Minibinder edits against the sensor protein SpaK

The target was the subtilin biosynthesis sensor protein SpaK from Lachnospiraceae, possibly just one domain of it. Its site consisted of strands and neighboring loops carrying a mix of aromatic, polar and charged side chains.

Target sequence: MKFTTINELQNFDFHDANINGIRFSLDNLILHLDNVKILPTNTTNRDIRTMRTNNLFLTLEKSSIIKFINEGYKIYDPNGKLMSTVEDSPISEENYKKAFEDLASCTINNIEQNDNIYTISIDTEDHTYLLCVKCQRNLEDWDKYFNL

Starting minibinder, 71 residues: MFELEKIDPSAKIGDTLSKRAKAKSEEEIIEGMKKMGLQVIAIVPSGAQKLKKTDDPDEIKEYKVIFKIIN

Predicted structure:
């Protein structure tokens, strides 16, 4: 990888990034992403504008997964009246690997960091998922810059 | 204030779509979508909202909205 940043998560915009894969290996959570925006504040970005990349590897090092949830939603009738509420459905640990496989080809809504807690919101065609991770640091690796 | 992600011009009456919206409340989304000829089927609040301890009623929030085109 030609470019590497450490603890610069805030200097990327992951909105609408495509997920090629998610894996948890050796206490690291690794997201393989396409269509990641690189903000002008990123220390490797020599342009004065937002750029883009593919094949970015986001590594959350020494991670523990706090929550992994298939998110609930509210259902409305044709008149806009609330019909029902579907509750969040937590994913059990034995199903994490299968769930990560099912999220391939889905998109990131956002990734937020508050201290060492990371909240990854993921959109599928019909559902949303919330992945909350505690980790020590974030690492970003990629090869190329593209224009937006 | 209500904002909806752009709908592809090729979308037709009867299509079901999923788009992001920004609004102060679910009620604002339902009213705004109705004015646009869109029937709300489901609303998903942003995951970040679920982690907050307090709600500010004037805060603009992001939602995922599943809806049908009706006119």
């Amino acid at each position: 990888m030609k470019f590497t940043t450490i603890n610069e998560l805030q200097n990327f915009d992951f909105h609408d990034a495509n997920i090629n894969g998610i894996r948890f290996s050796l206490d690291n959570l690794i997201l393989h992403l396409d269509n990641v925006k690189i903000l002008p504040t990123n220390t490797t970005n020599r342009d004065i504008r937002t750029m883009r990349t593919n094949n970015l590897f986001l590594t959350l090092e020494k991670s523990s997964i706090i929550k992994f949830i298939n998110e609930g939603y509210k259902i409305y009738d044709p008149n806009g009246k609330l019909m029902s509420t579907v509750e969040d459905s937590p994913i059990s640990e034995e199903n994490y690997k299968k769930a990560f496989e099912d999220l391939a080809s889905c998109t990131i809504n956002n990734i937020e960091q508050n201290d060492n807690i990371y909240t990854i919101s993921i959109d599928t065609e019909d559902h949303t998922y919330l992945l909350c991770v505690k980790c020590q640091r974030n690492l970003e690796d990629w090869d190329k810059y593209f224009n937006l | 204030m209500f904002e909806l992600e752009k709908i592809d011009p090729s979308a037709k009456i009867g299509d079901t779509l999923s788009k992001r919206a920004k609004a102060k409340s679910e009620e604002e989304i339902i009213e705004g979508m109705k004015k646009m000829g869109l029937q709300v089927i489901a609303i998903v609040p942003s995951g970040a909202q679920k982690l907050k301890k307090t709600d500010d009623p004037d805060e603009i929030k992001e939602y995922k909205v599943i809806f049908k085109i009706i006119n």

The binder's second strand paired with the target's backbone at K74 and Y76, while its other strands and helices reached nearby side chains, including target D16, E71, D88 and D123. Every structure and binding effect described here was predicted, and none was measured. Each trial edited the running best, initially the starting design, and was compared with it.

Trial 1 made R20L+K50L, in the binder's first strand and second helix, and predicted affinity decreased. R20 had formed salt bridges with target D16 and D123, hydrogen bonded to N109 and packed against H15 and N109. Leucine kept only the H15 contact. K50 had paired with target E71 and D88, whereas L50 hardly reached the target. Removing positive charges beside acidic residues probably cost more than the new contacts elsewhere returned, though neither edit can be blamed individually.

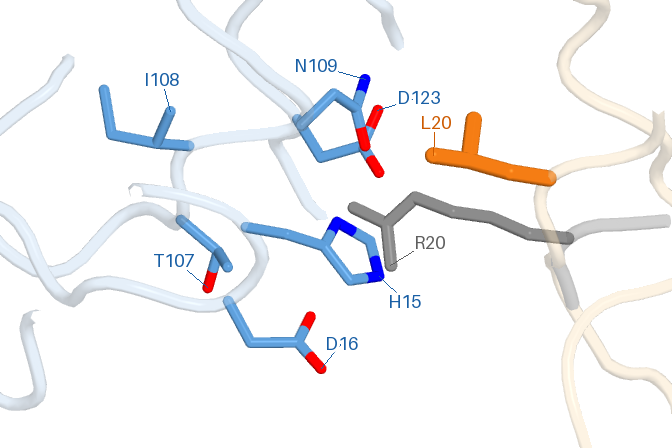
R20L near target H15, D16, N109 and D123, with the old side chain gray, the new one orange and target residues blue. The close-ups each come from a single predicted structure, whose polar contacts are dashed; some don't hold up in repeat predictions, and the text doesn't count them.

Trial 2, R20K, left predicted affinity about the same. Lysine kept the salt bridges to target D16 and D123 and packed against D123, but gave up arginine's contacts with H15 and N109. That suggested the charge mattered more than arginine's particular shape. The starting design remained the running best.

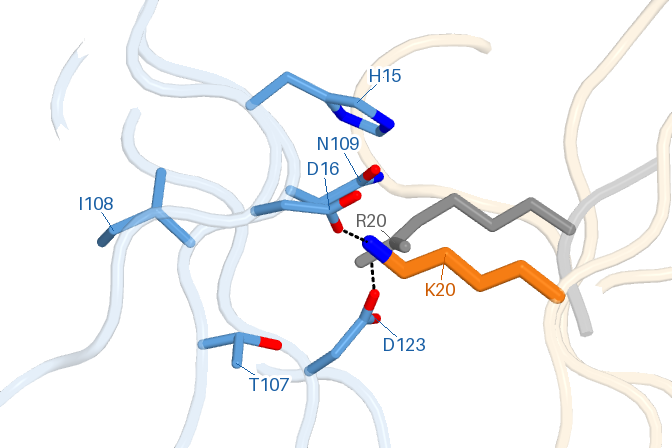
R20K with target H15, D16, N109 and D123.

In trial 3, E3K+G47N increased predicted affinity. Binder position 3, in a loop, had no lasting target contact before or after. In the second helix, G47 had only grazed target E71 and L130, while asparagine packed against them and hydrogen bonded to E71. Elsewhere, binder E26 gained a hydrogen bond to target Y76, binder K64 gained a salt bridge to target D123, and binder R20 lost its hydrogen bond to target N109. Filling the space beside glycine may have helped, as may a more positive charge near an acidic site, but the edits were not tested separately. This became the running best.

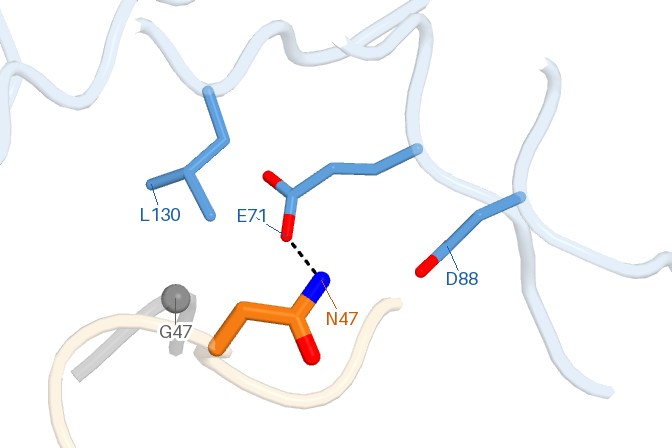
G47N with target E71, D88 and L130.

Trial 4 tried N47T, which was predicted to be harmless. The shorter, branched threonine lost the hydrogen bond to target E71 and only brushed E71, S121 and L130, so asparagine's contacts appeared dispensable. The running best kept N47.

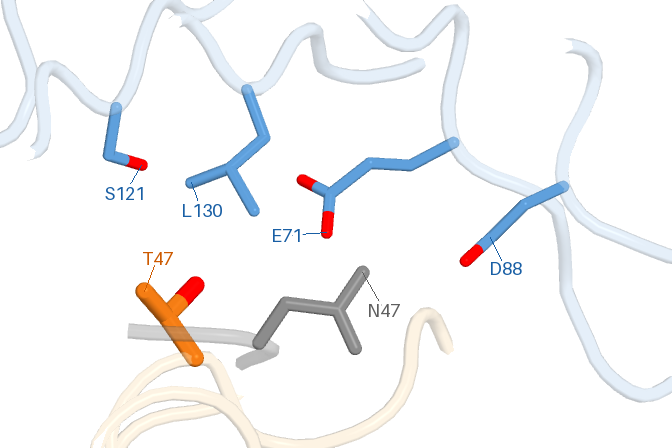
N47T with target E71, D88, S121 and L130.

With A48L in trial 5, predicted affinity was essentially unchanged. This alanine in the binder's second helix had lain just within reach of target N110, E112 and T119. Leucine found no steady contact, so its extra hydrophobic surface apparently went unused. The edit was not kept.

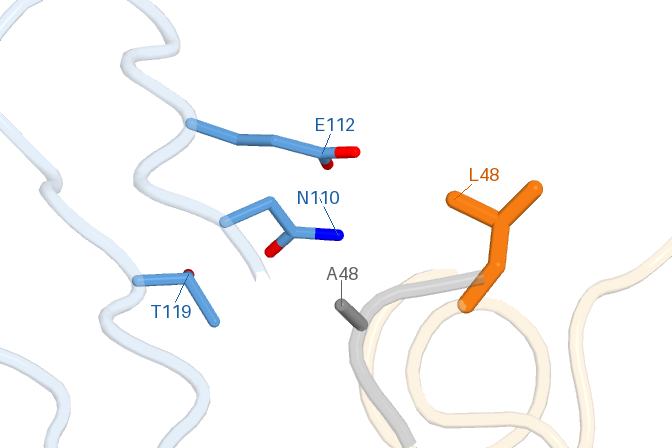
A48L with target N110, E112 and T119.

Trial 6, E62Y in the binder's third strand, was predicted to be harmful and was dropped. Glutamate had made only glancing contact with target N109 and N110. Tyrosine packed against target H15 instead, and binder K64 lost its packing on target T128. A bulky ring may have suited this polar patch poorly, although the contacts did not clearly explain the decrease.

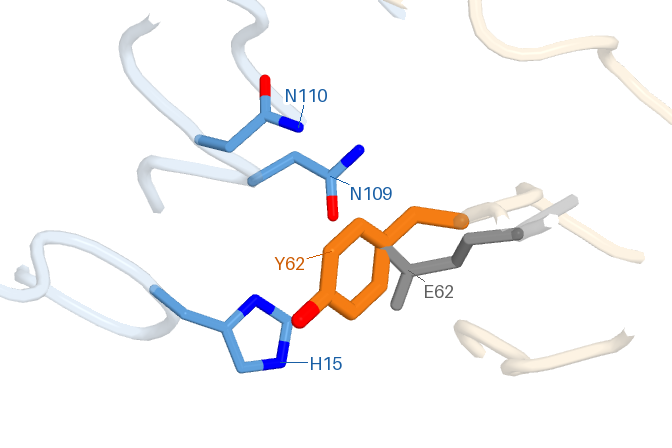
E62Y with target H15, N109 and N110.

Predicted affinity also decreased with I41Y+I43V in trial 7, and the edits were discarded. These positions in the binder's second strand kept their backbone hydrogen bonds, 41 to target Y76 and 43 to target K74. Valine still packed against Y76, but neighboring binder V40 no longer did. Looser packing around that ring was a plausible cause, though either edit could have been responsible.

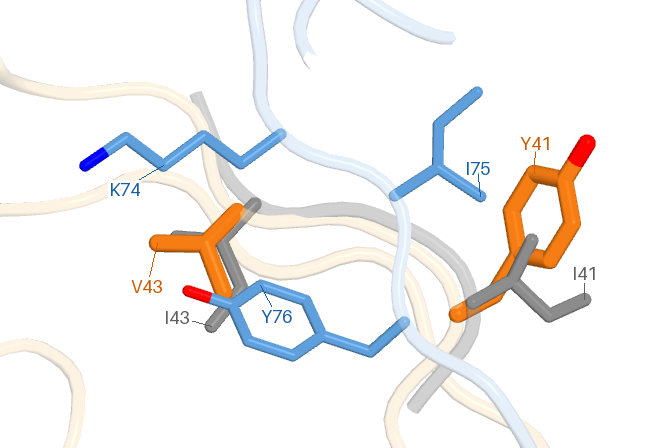
I41Y+I43V with target K74, I75 and Y76.

Trial 8 made I30L in the binder's first helix, with little change in predicted affinity. Isoleucine had packed against target Y76 and G80, and leucine kept only Y76. Either aliphatic shape seemed adequate for covering the ring, and the running best retained I30.

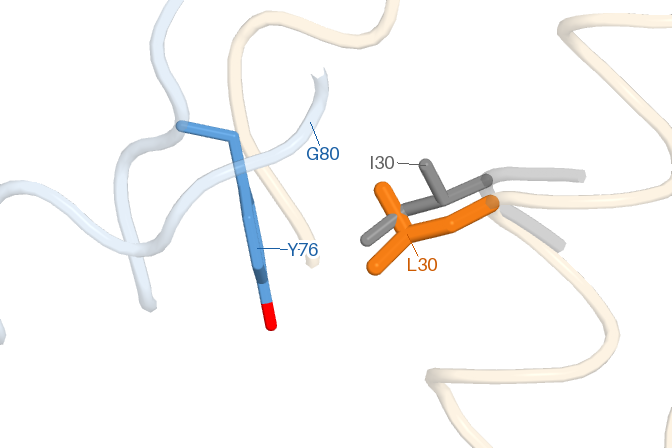
I30L with target Y76 and G80.

In trial 9, R20E caused a large decrease in predicted affinity. In the running best, R20 packed against target N109 and formed a salt bridge with D123. The variant could not be placed on the target reliably, so it had no contacts to interpret. Repulsion from target D123 and D16 was the likely reason, consistent with lysine having been tolerated here. Arginine stayed.

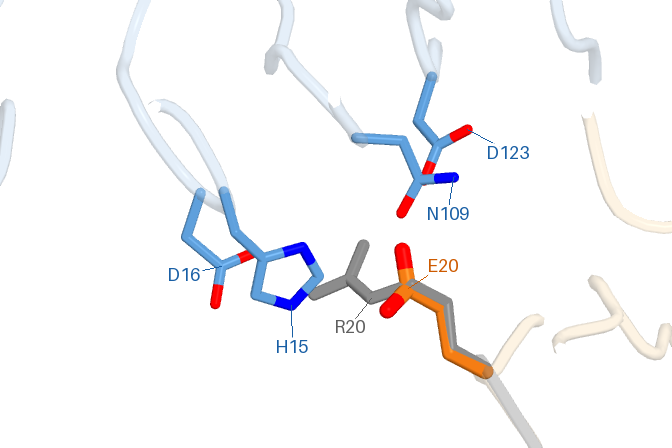
R20E laid onto the earlier design's pose, with target H15, D16, N109 and D123.

Trial 10, I43F, was predicted to be very harmful and was rejected. Isoleucine had packed against target Y76 while its backbone bonded to K74. With phenylalanine, no dependable binding arrangement emerged. The ring may have been too large to fit while the strands stayed paired.

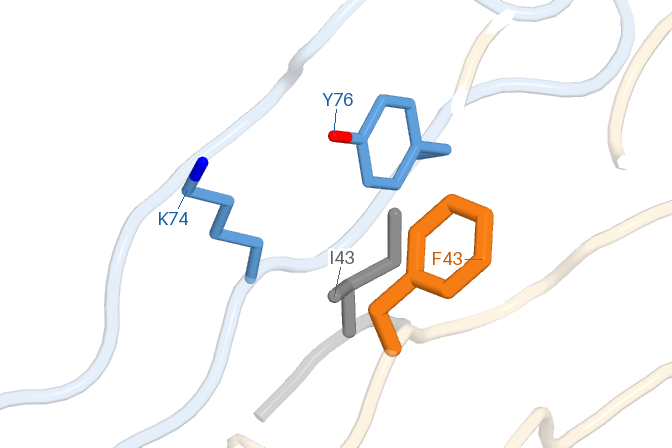
I43F with target K74 and Y76.

For N47Y, in trial 11, predicted affinity held roughly steady. Tyrosine kept the packing against target L130 but hydrogen bonded to K67 in place of E71. Together with the threonine result, this suggested a permissive position with no need for the E71 bond. N47 again remained.

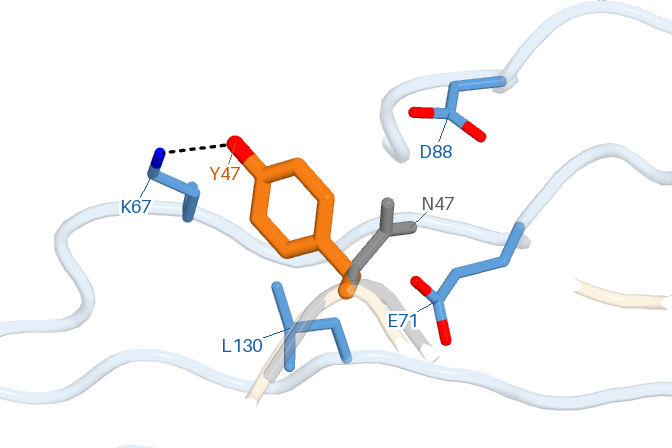
N47Y with target K67, E71, D88 and L130.

Trial 12 introduced A42Q in the binder's second strand and was predicted to be harmless. Alanine had only skimmed target Y73 through Y76. Glutamine packed against Y73 and hydrogen bonded to the backbone of target D126, and other binder residues gained packing on D126 and H127. However, binder E26 lost its hydrogen bond to target Y76 and binder I30 lost contact with target G80. Gains and losses may have cancelled, and the edit was not carried forward.

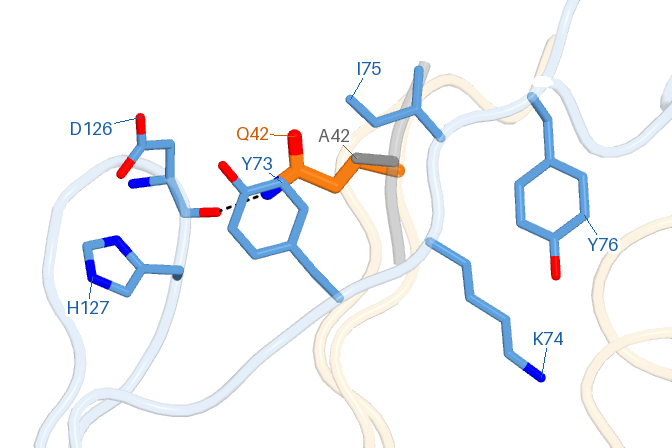
A42Q with target Y73, K74, I75, Y76, D126 and H127.

A48Y, in trial 13, made no appreciable difference to predicted affinity. Like leucine, tyrosine failed to turn alanine's marginal approach to target N110, E112 and T119 into steady contact. The side chain probably lay outside the useful interface, and alanine stayed.

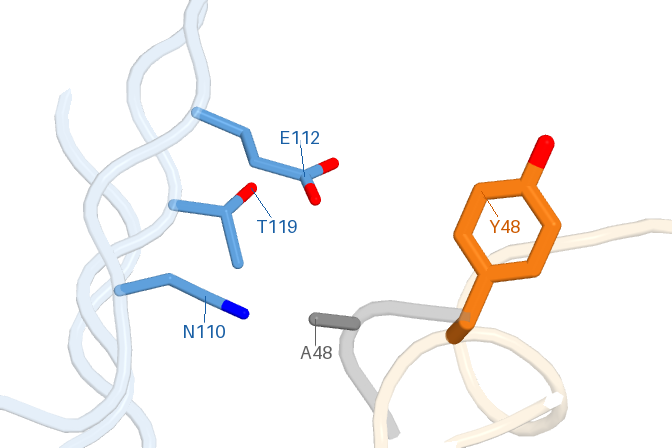
A48Y with target N110, E112 and T119.

Trial 14 made E26R in the binder's first helix, and predicted affinity decreased. Glutamate had packed against target K74, formed a salt bridge with it and hydrogen bonded to Y76. Arginine instead packed against target G80, with the binder sitting in a different pose. Placing a positive charge beside K74 likely removed an anchor, so E26 was retained.

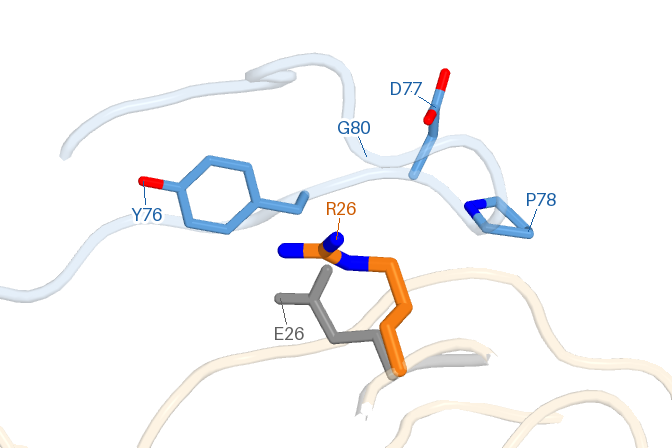
E26R, with the old binder laid onto the new pose, and target Y76, D77, P78 and G80.

In trial 15, I43W sharply decreased predicted affinity and was discarded. Isoleucine's backbone bond to target K74 and packing on Y76 gave way to a model with no trustworthy placement. As with phenylalanine, the likely explanation was too little room for an aromatic ring.

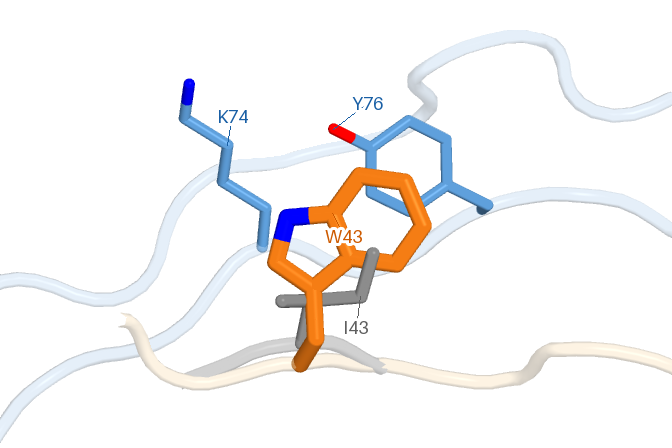
I43W with target K74 and Y76.

Trial 16, E62D, was predicted to be helpful. Where glutamate had only grazed target N109 and N110, aspartate hydrogen bonded to N109, although binder I30 lost its packing on target G80. The shorter, less flexible side chain probably held the same charge in a better position for the asparagine's amide. This became the running best.

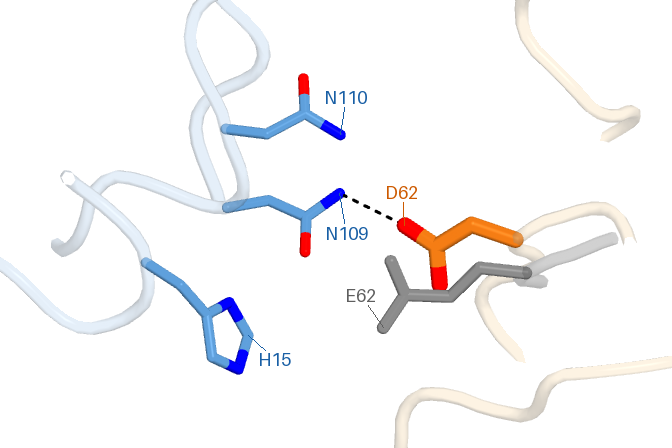
E62D with target H15, N109 and N110.

The best design overall was E3K+G47N+E62D, with a confidently modelled interface and a large increase in predicted affinity over the start.

Final sequence: MFKLEKIDPSAKIGDTLSKRAKAKSEEEIIEGMKKMGLQVIAIVPSNAQKLKKTDDPDEIKDYKVIFKIIN

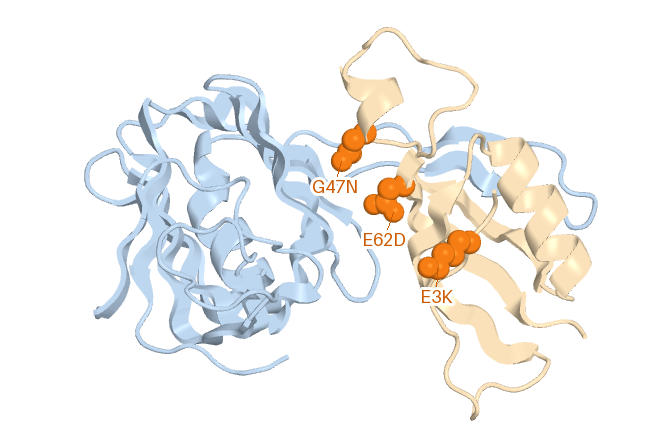
The whole final complex, with the target pale blue, the binder pale orange and side chains that differ from the start shown as orange spheres.

The predictions favored a binder whose second strand paired with target K74 and Y76 through the backbone at positions 43 and 41, with binder V40, I43 and I30 packed around the target's Y76 ring. Position 43 did best as isoleucine and fared very poorly with large aromatics, while position 30 accepted leucine too.

Around that core, they favored matching charges locally: arginine or lysine at binder position 20 facing target D123, and glutamate at 26 facing target K74. Reversing either charge was predicted to be harmful. Binder K50 paired with target E71 and D88, and binder K64 with target D123, although neither was edited alone. Binder position 62 preferred a short aspartate reaching target N109 over glutamate or tyrosine. Position 47 accepted varied side chains, and added bulk at 42 or 48 brought no predicted benefit.